Designing a nanobody against ThiS

A histidine sits on a helix of the thiamine biosynthesis protein ThiS, offering a ring to pack against and nitrogens for hydrogen bonds. The site on this gammaproteobacterial target runs from that helix to a neighbouring strand. All structures and outcomes here come from a prediction model, not from measurement, and real binding may differ.

The target sequence is: MNVILNGKKIFLEKKLSLNDFLIMHNLKENNIVIEINRNIITKSLWHDYELKNNDKIEIITAVGGG

The starting nanobody is: QVQLQESGGGLVQAGGSLRLSCAASERISSFNDMGWFRQAPGREREFLAQIAISYGVAYYAESVKDRTTISRDNAKNTVYLEMNNLNADDTGIYFCAALRGGILALYPENAYWGQGTQVTVSS

Modelled complex:
């Protein structure tokens, strides 16, 4: 399926929930905000959200202090 | 010290295929993502593909998804790129990259990089 990930057009070889996607990239325990199609998906909803074709996903990470 | 060594570049005919290898100096299971970028002369470095090493899940740039395959072989500490139907626009330096956490396509600045291998497509 195709998604737009932080403005990049990416083809995902597999269907994934948002939670599984974040786990796969070791992002779940980071201080991040997930916006999909201009809607914030809160952490309590990550397990229930299935990524859909043409989802516009924005991953917003807190800037780490050095 | 992480070292990534690309091989398999060179001169290829238009319509042909490339098959690149990236050998890592450590077990590739220590990385979250490994993948490939390329840089044509005068252009910015461009994401092509990545694979989540533990899960075997591949992501592709939409522009090349139909002719590109990424794979890994954990036993050989190696990641592979195959691209078919090459044309002149595919000429450039192809780089292997490895990232310990995050998404390689989004966080290339945090990755370890190989030196690159030249691919030249002739008509």
């Amino acid at each position: 399926m195709n998604v737009i990930l932080n403005g990049k057009k990416i083809f995902l070889e597999k269907k994934l929930s948002l939670n599984d996607f974040l786990i796969m990239h070791n992002l779940k325990e980071n201080n991040i905000v997930i916006e999909i199609n201009r809607n914030i998906i809160t952490k309590s909803l990550w397990h229930d959200y299935e990524l859909k074709n043409n989802d516009k996903i924005e991953i917003i990470t807190a800037v780490g202090g050095g | 010290q992480v070292q990534l060594q690309e091989s398999g570049g060179g001169l290829v005919q238009a319509g042909g295929s490339l098959r690149l290898s990236c050998a890592a100096s450590e077990r590739i299971s220590s990385f979250n993502d490994m993948g490939w970028f390329r840089q044509a002369p005068g252009r910015e470095r461009e994401f092509l593909a990545q694979i989540a090493i533990s899960y075997g899940v591949a992501y592709y740039a939409e522009s090349v998804k139909d002719r590109t395959t990424i794979s890994r072989d954990n036993a050989k500490n190696t990641v592979y790129l195959e691209m078919n139907n090459l044309n002149a626009d595919d000429t450039g330096i192809y780089f292997c990259a490895a990232l310990r956490g995050g998404i390689l396509a989004l966080y290339p600045e945090n990755a370890y990089w190989g030196q690159g291998t030249q691919v030249t497509v002739s008509s």

Numbering is sequential along each chain and follows no antibody scheme. The histidine is the target's H25, which meets all three of the binder's CDR loops at the start. Binder residues 58, 60 and 62 make backbone hydrogen bonds with the target's E13, F11 and K9. Every swap is in the binder, and each variant is made from the running best and compared with it.

How does G to A at position 102 alter the interaction? It leaves predicted binding about the same. This CDR3 residue bonds to the target's H25 through its backbone, which alanine does just as glycine does. The binder's N32 stops packing against H25, at no evident cost. The starting design remains the running best.

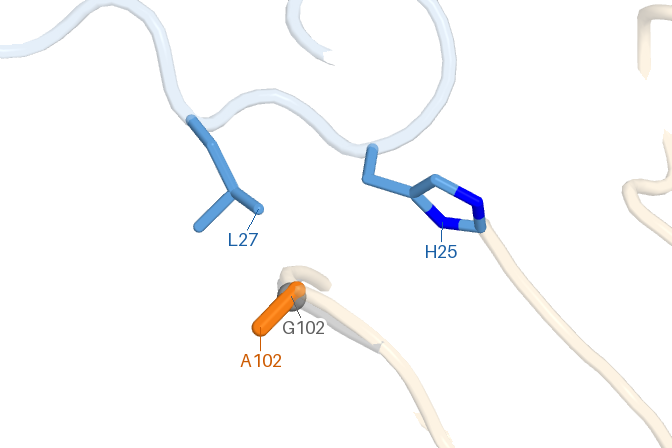
G to A at position 102 near the target's H25 and L27, with the old side chain gray, the new one orange and target residues blue. Dashes in these pictures mark polar contacts in a single prediction; some don't hold up in repeat predictions, and the text doesn't count them.

How is binding affected by Y to Q at position 59 with I to T at position 103? Very negatively, in the prediction, and the model finds no reliable placement for the binder. Y59 in CDR2 lies against the target's I10, L12, F21 and H25, while I103 in CDR3 covers L5, F21, H25 and L27. Smaller, polar side chains probably suit this greasy patch poorly, though the pair cannot show which swap matters more. Both are dropped.

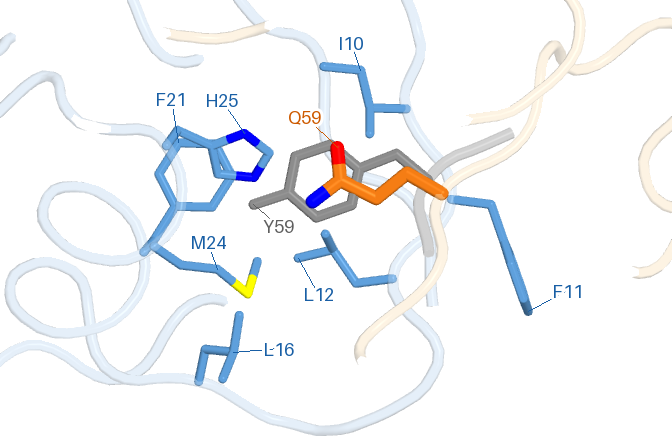
Y to Q at position 59, with target residues including I10, L12, F21 and H25.

Are A to K at position 58 and A to V at position 105 together enhancing, neutral or detrimental? Enhancing, by computed affinity. K58 in CDR2 keeps the packing and backbone pairing with the target's E13, but loses another hydrogen bond to it and forms no salt bridge. In CDR3, valine rests against the target's K8 and I10, which alanine only grazes. That added nonpolar contact may help, but neither swap is isolated. This variant becomes the running best.

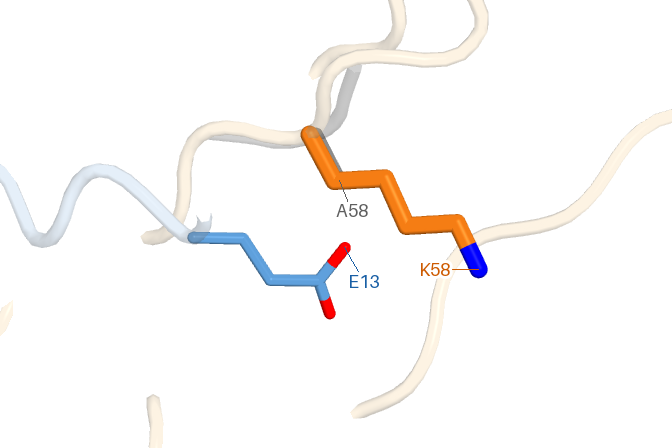
A to K at position 58 beside the target's E13.

Is N to S at position 32 with Y to K at position 107 favourable or unfavourable? Unfavourable for predicted binding. In the running best, N32 in CDR1 hydrogen-bonds to the backbone of the target's H25, whereas the shorter serine only packs there. Position 107 in CDR3 loses its faint contact with the target's I59 and T61. A few contacts appear elsewhere, but the binder's E62 loses its backbone bond to K9. The lost hydrogen bonds may explain the decline, and neither swap is kept.

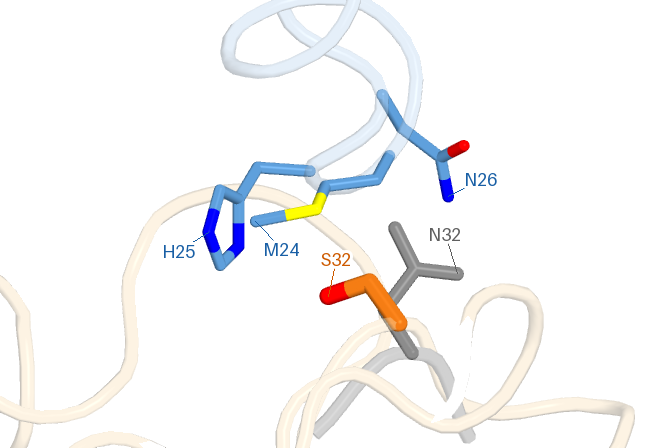
N to S at position 32 near the target's M24, H25 and N26.

Should G to N at position 101 go into affinity maturation? It is optional, since predicted binding seems unaffected. The CDR3 glycine hardly reaches the target's H25, while asparagine adds a hydrogen bond to N26. Such a bond may do little more than replace one with water. The running best stands.

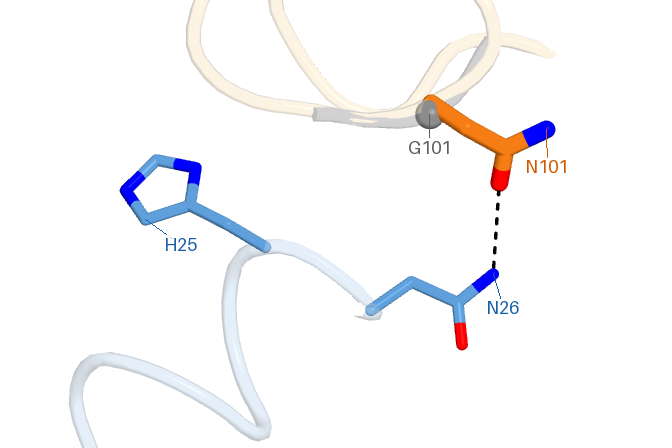
G to N at position 101 near the target's H25 and N26.

What do D to E at position 33 and Y to L at position 55 do to the interaction? They greatly diminish it in the model. E33 in CDR1 still hydrogen-bonds to the target's H25, and L55 in CDR2 still packs against M24, so the contacts do not explain the loss. Both swaps are set aside.

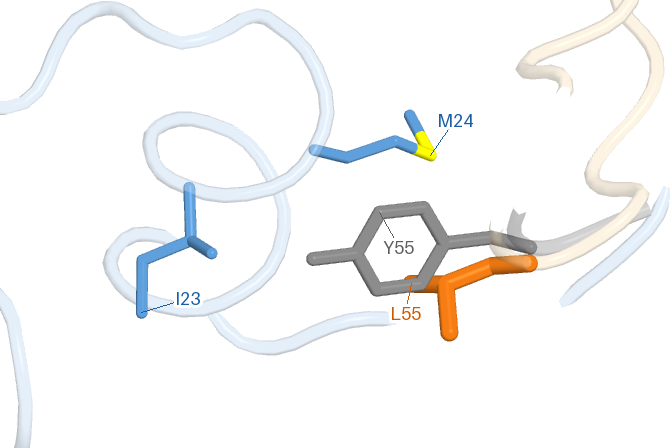
Y to L at position 55 beside the target's I23 and M24.

How is binding affected by Y to L at position 55 alone? Negatively, in the prediction, though less than with the pair. Leucine keeps the contact with the target's M24, and the binder's V57 gains one with L16. A broad aromatic ring may cover methionine better than a branched chain does. The comparison also suggests that lengthening the binder's D33 carries its own cost in the pair. Y55 stays.

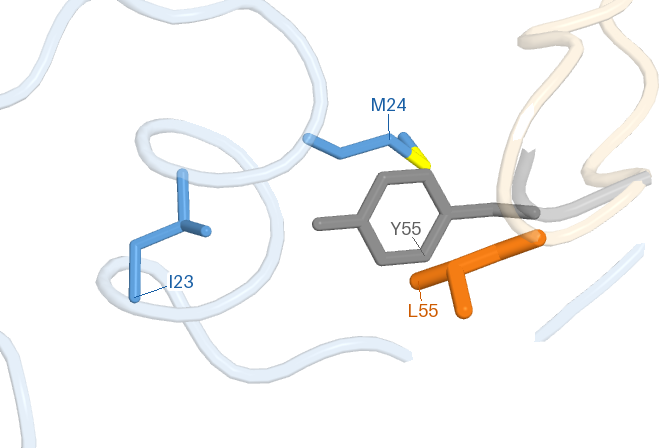
Y to L at position 55 as a single swap, with the target's I23 and M24.

Where does G to R at position 102 with Y to S at position 107 fall, between enhancing and detrimental? At about neutral for modelled affinity. Arginine preserves the backbone bonds to the target's H25, while serine gives up the tyrosine's marginal contact with I59 and T61. Neither side chain seems to matter much here, unless their effects cancel. The running best is unchanged.

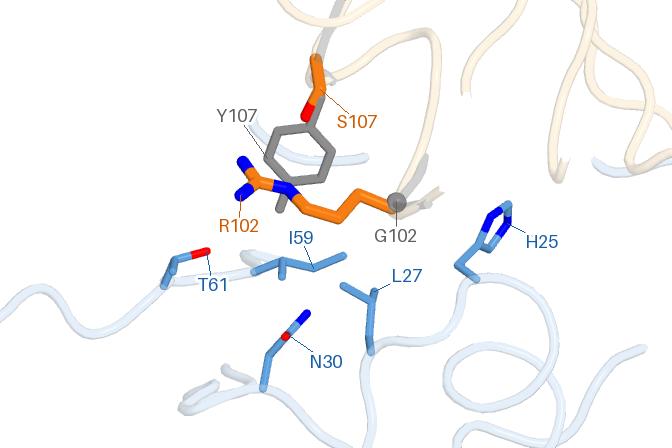
G to R at position 102 and Y to S at position 107, with the target's H25, L27, N30, I59 and T61.

Is Y to D at position 55 with K to L at position 58 favourable or unfavourable? Unfavourable, as computed. Aspartate scarcely reaches the target's M24, while L58 keeps lysine's backbone bond and packing with E13. The lost cover over M24 is a plausible cause and fits the leucine result at 55, but removing a positive charge near E13 could also contribute. Neither swap is carried forward.

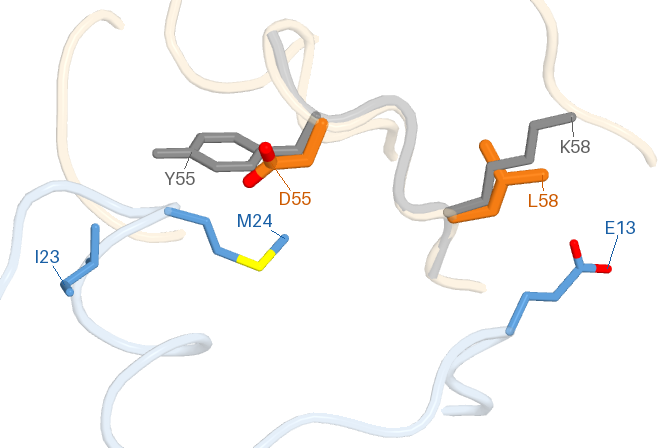
K to L at position 58 and Y to D at position 55, with the target's E13, I23 and M24.

Should Y to R at position 59 go into affinity maturation? No, it is predicted to undermine binding severely, and no dependable binding arrangement emerges. In the running best, the tyrosine packs against the target's I10, L12, F21, M24 and H25 and hydrogen-bonds to H25. Arginine would put a charge among these largely nonpolar side chains, which is probably costly.

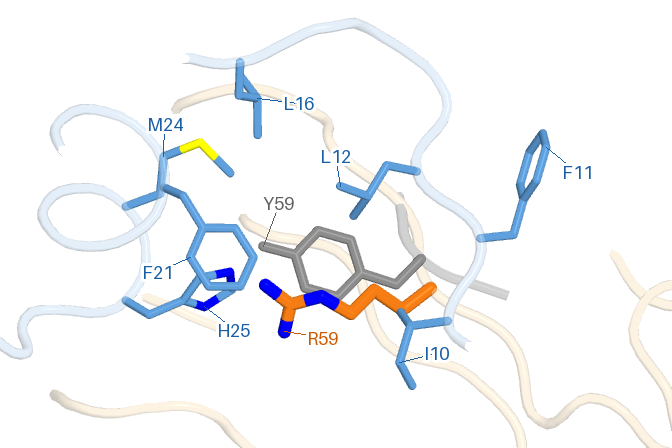
Y to R at position 59, with target residues including I10, L12, F21, M24 and H25.

How do I to Q at position 103 and V to W at position 105 alter the interaction? The modelled interaction is greatly diminished, and the binder can no longer be placed with confidence. Glutamine would bring a polar amide to the target's L5, F21 and L27, and tryptophan may be too bulky for valine's place beside K8 and I10. Either could be responsible, and both are dropped.

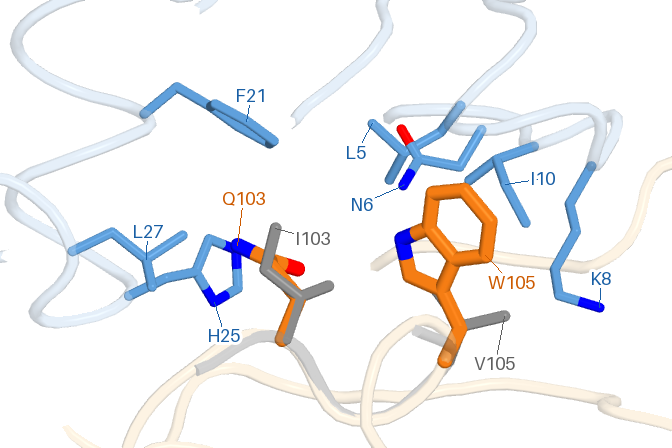
I to Q at position 103 and V to W at position 105, laid onto the earlier design's pose, with target residues including L5, K8, I10, F21 and L27.

How does binding respond to V to I at position 57 with Y to W at position 59? Very negatively, the model predicts. I57 in CDR2 touches the target's K14 and M24, as valine does. Tryptophan reaches L5 but loses the M24 contact and the hydrogen bond to H25, and the binder's G102 also loses a bond to H25. The larger ring may crowd the site, although isoleucine could share the blame. The running best holds.

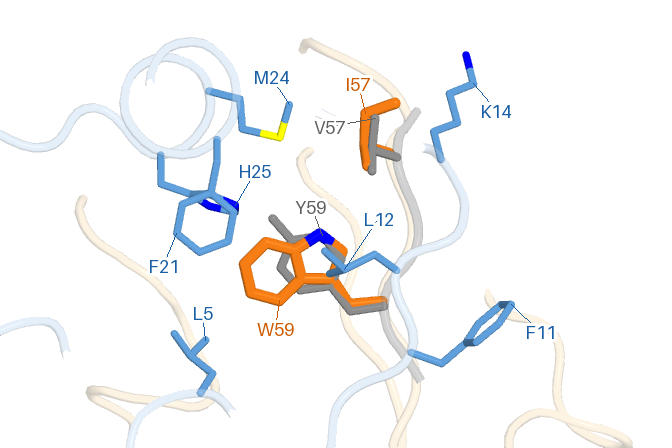
Y to W at position 59 and V to I at position 57, with target residues including L5, L12, K14, F21, M24 and H25.

Are N to S at position 32 and V to I at position 57 enhancing, neutral or detrimental? Strongly detrimental to predicted affinity. Serine again trades a hydrogen bond to the target's H25 backbone for packing, and I57 adds no new partner. Despite some gains elsewhere, the binder's E62 loses both its bond and its packing with the target's K9. The drop exceeds that of the earlier S32 variant, hinting that isoleucine fits poorly at 57. Neither swap is kept.

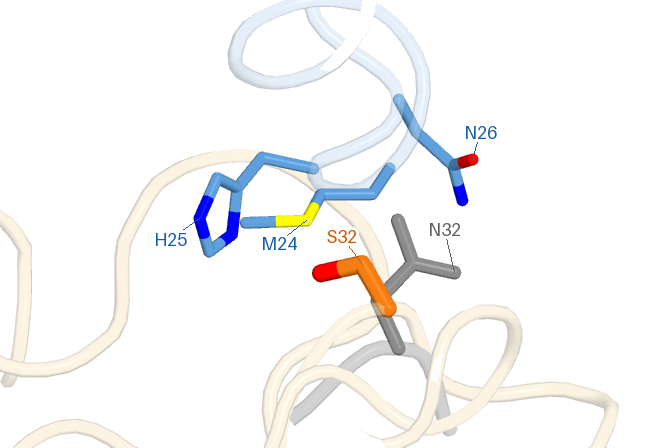
N to S at position 32 beside the target's M24, H25 and N26.

Is Y to I at position 59 with G to S at position 102 favourable or unfavourable? Favourable for computed binding. The binder's I59 packs against the target's I10, L12 and H25, giving up F21, M24 and the hydrogen bond. S102 loses the backbone bonds to H25. The binder's E62 gains contact with N2, while its F47 and V105 lose their packing on the target. These contacts do not account for the gain. A compact hydrophobe may simply fit better at 59, though the swap is not tested alone. Both swaps enter the running best.

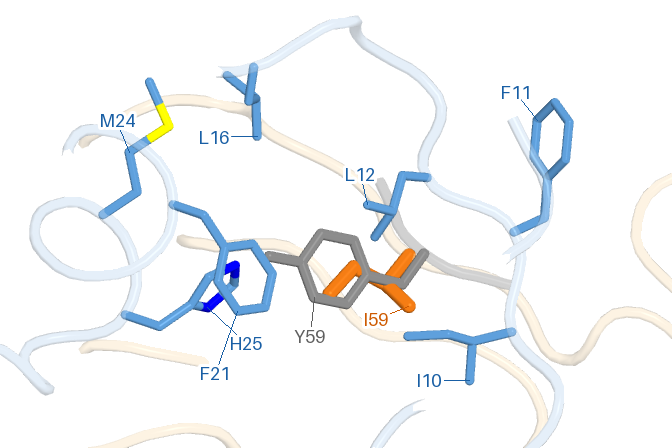
Y to I at position 59, with target residues including I10, L12, F21 and H25.

Should V to F at position 57 go into affinity maturation? Yes, it is expected to boost binding. Valine now packs only against the target's M24, whereas phenylalanine spans L12, E13, K14, L16, M24 and H25. The ring appears to fill the space between strand and helix, perhaps helped by the smaller residue at 59. The binder's N32 gains packing with H25 and K58 another bond to E13, while D33 loses its bond to H25. This variant becomes the running best.

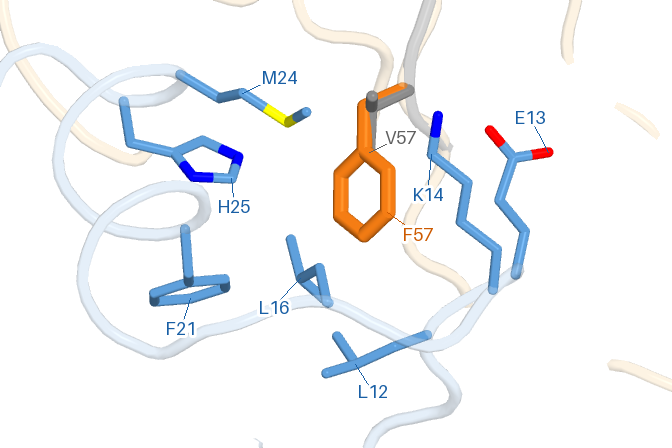
V to F at position 57, with target residues including L12, K14, L16, M24 and H25.

What does F to W at position 57 do to the interaction? It diminishes the predicted interaction. Tryptophan touches the same target residues and adds a hydrogen bond to H25, and the binder's D33 regains its own. However, K58 loses its backbone pairing with the target's E13, suggesting that the larger ring pushes CDR2 out of position. F57 stays.

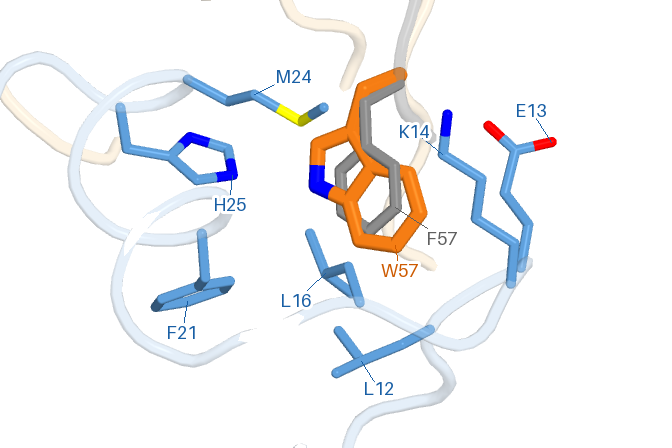
F to W at position 57, with target residues including L12, E13, L16, M24 and H25.

How is binding affected by G to A at position 101 with S to T at position 102? Hardly at all, in the prediction. Alanine, like glycine, only brushes the target's N26. Threonine restores a backbone bond with H25 and packs against L27, but these contacts seem to add little. The running best is retained.

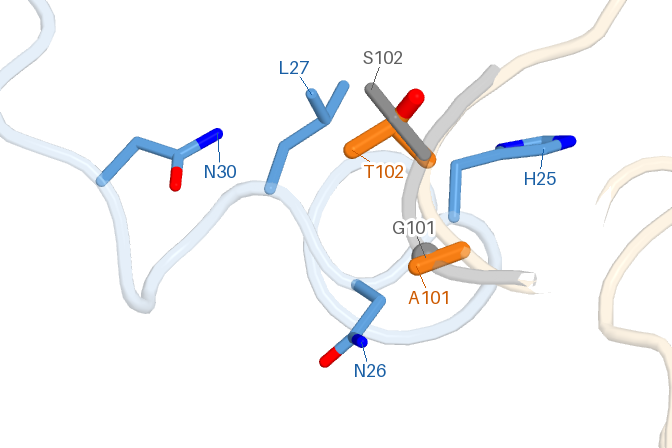
S to T at position 102 and G to A at position 101, with the target's H25, N26, L27 and N30.

Is F to I at position 57 with S to R at position 102 enhancing, neutral or detrimental? Detrimental to modelled affinity. Isoleucine keeps only the target's K14 and M24 among the ring's partners, while the binder's N32 loses its H25 packing and K58 a bond to E13. R102 gains L27 packing and a salt bridge with the target's E29. Since position 102 tolerates arginine in an earlier variant, the missing ring is the likelier cause. Both swaps are dropped.

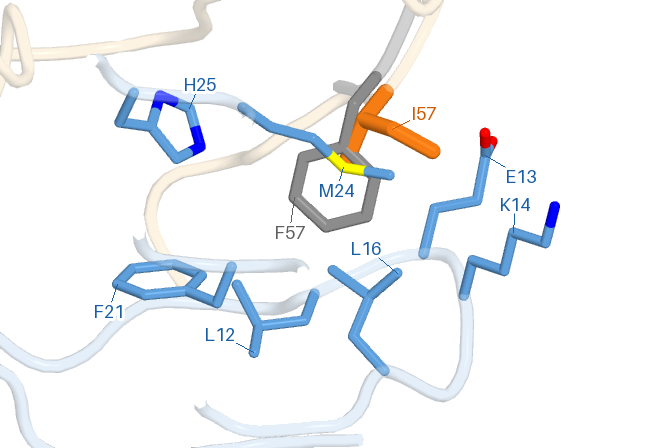
F to I at position 57, with target residues including L12, K14, L16, M24 and H25.

The best design overall carries V to F at 57, A to K at 58, Y to I at 59, G to S at 102 and A to V at 105. It is predicted to bind far better than the start, with a confidently modelled interface.

Its sequence is: QVQLQESGGGLVQAGGSLRLSCAASERISSFNDMGWFRQAPGREREFLAQIAISYGFKIYAESVKDRTTISRDNAKNTVYLEMNNLNADDTGIYFCAALRGSILVLYPENAYWGQGTQVTVSS

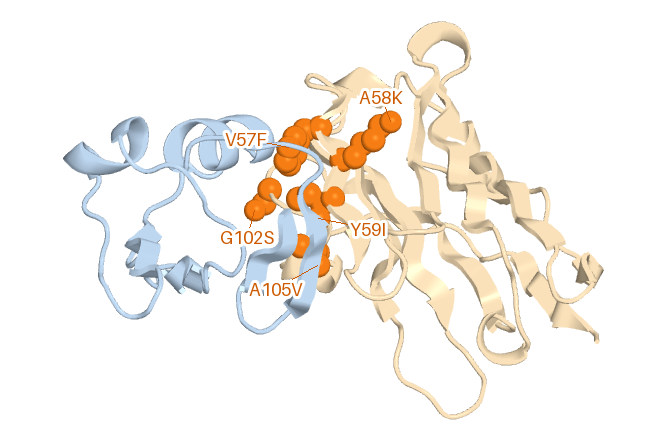
The whole final complex, with the target pale blue, the binder pale orange and side chains that differ from the start as orange spheres.

What does this target want from a binder? The predictions favor well-fitted nonpolar side chains between its strand and helix. That means phenylalanine at binder position 57, spanning the target's L12, L16, M24 and H25, and a compact hydrophobe such as isoleucine at 59, against I10 and L12. They favor keeping Y55 over the target's M24 and, on evidence from paired swaps, N32 by the helix backbone and I103 against F21, H25 and L27. Binder residues 58, 60 and 62 supply backbone pairing with the target's E13, F11 and K9, which appears worth preserving.

Binder positions 101 and 102 look tolerant, and extra polar contacts there bring no clear predicted gain. The predictions argue against arginine at 59, tryptophan at 57 and leucine at 55. Less directly, they also discourage glutamine or tryptophan at 59, polar residues at 103, isoleucine at 57 and glutamate at 33.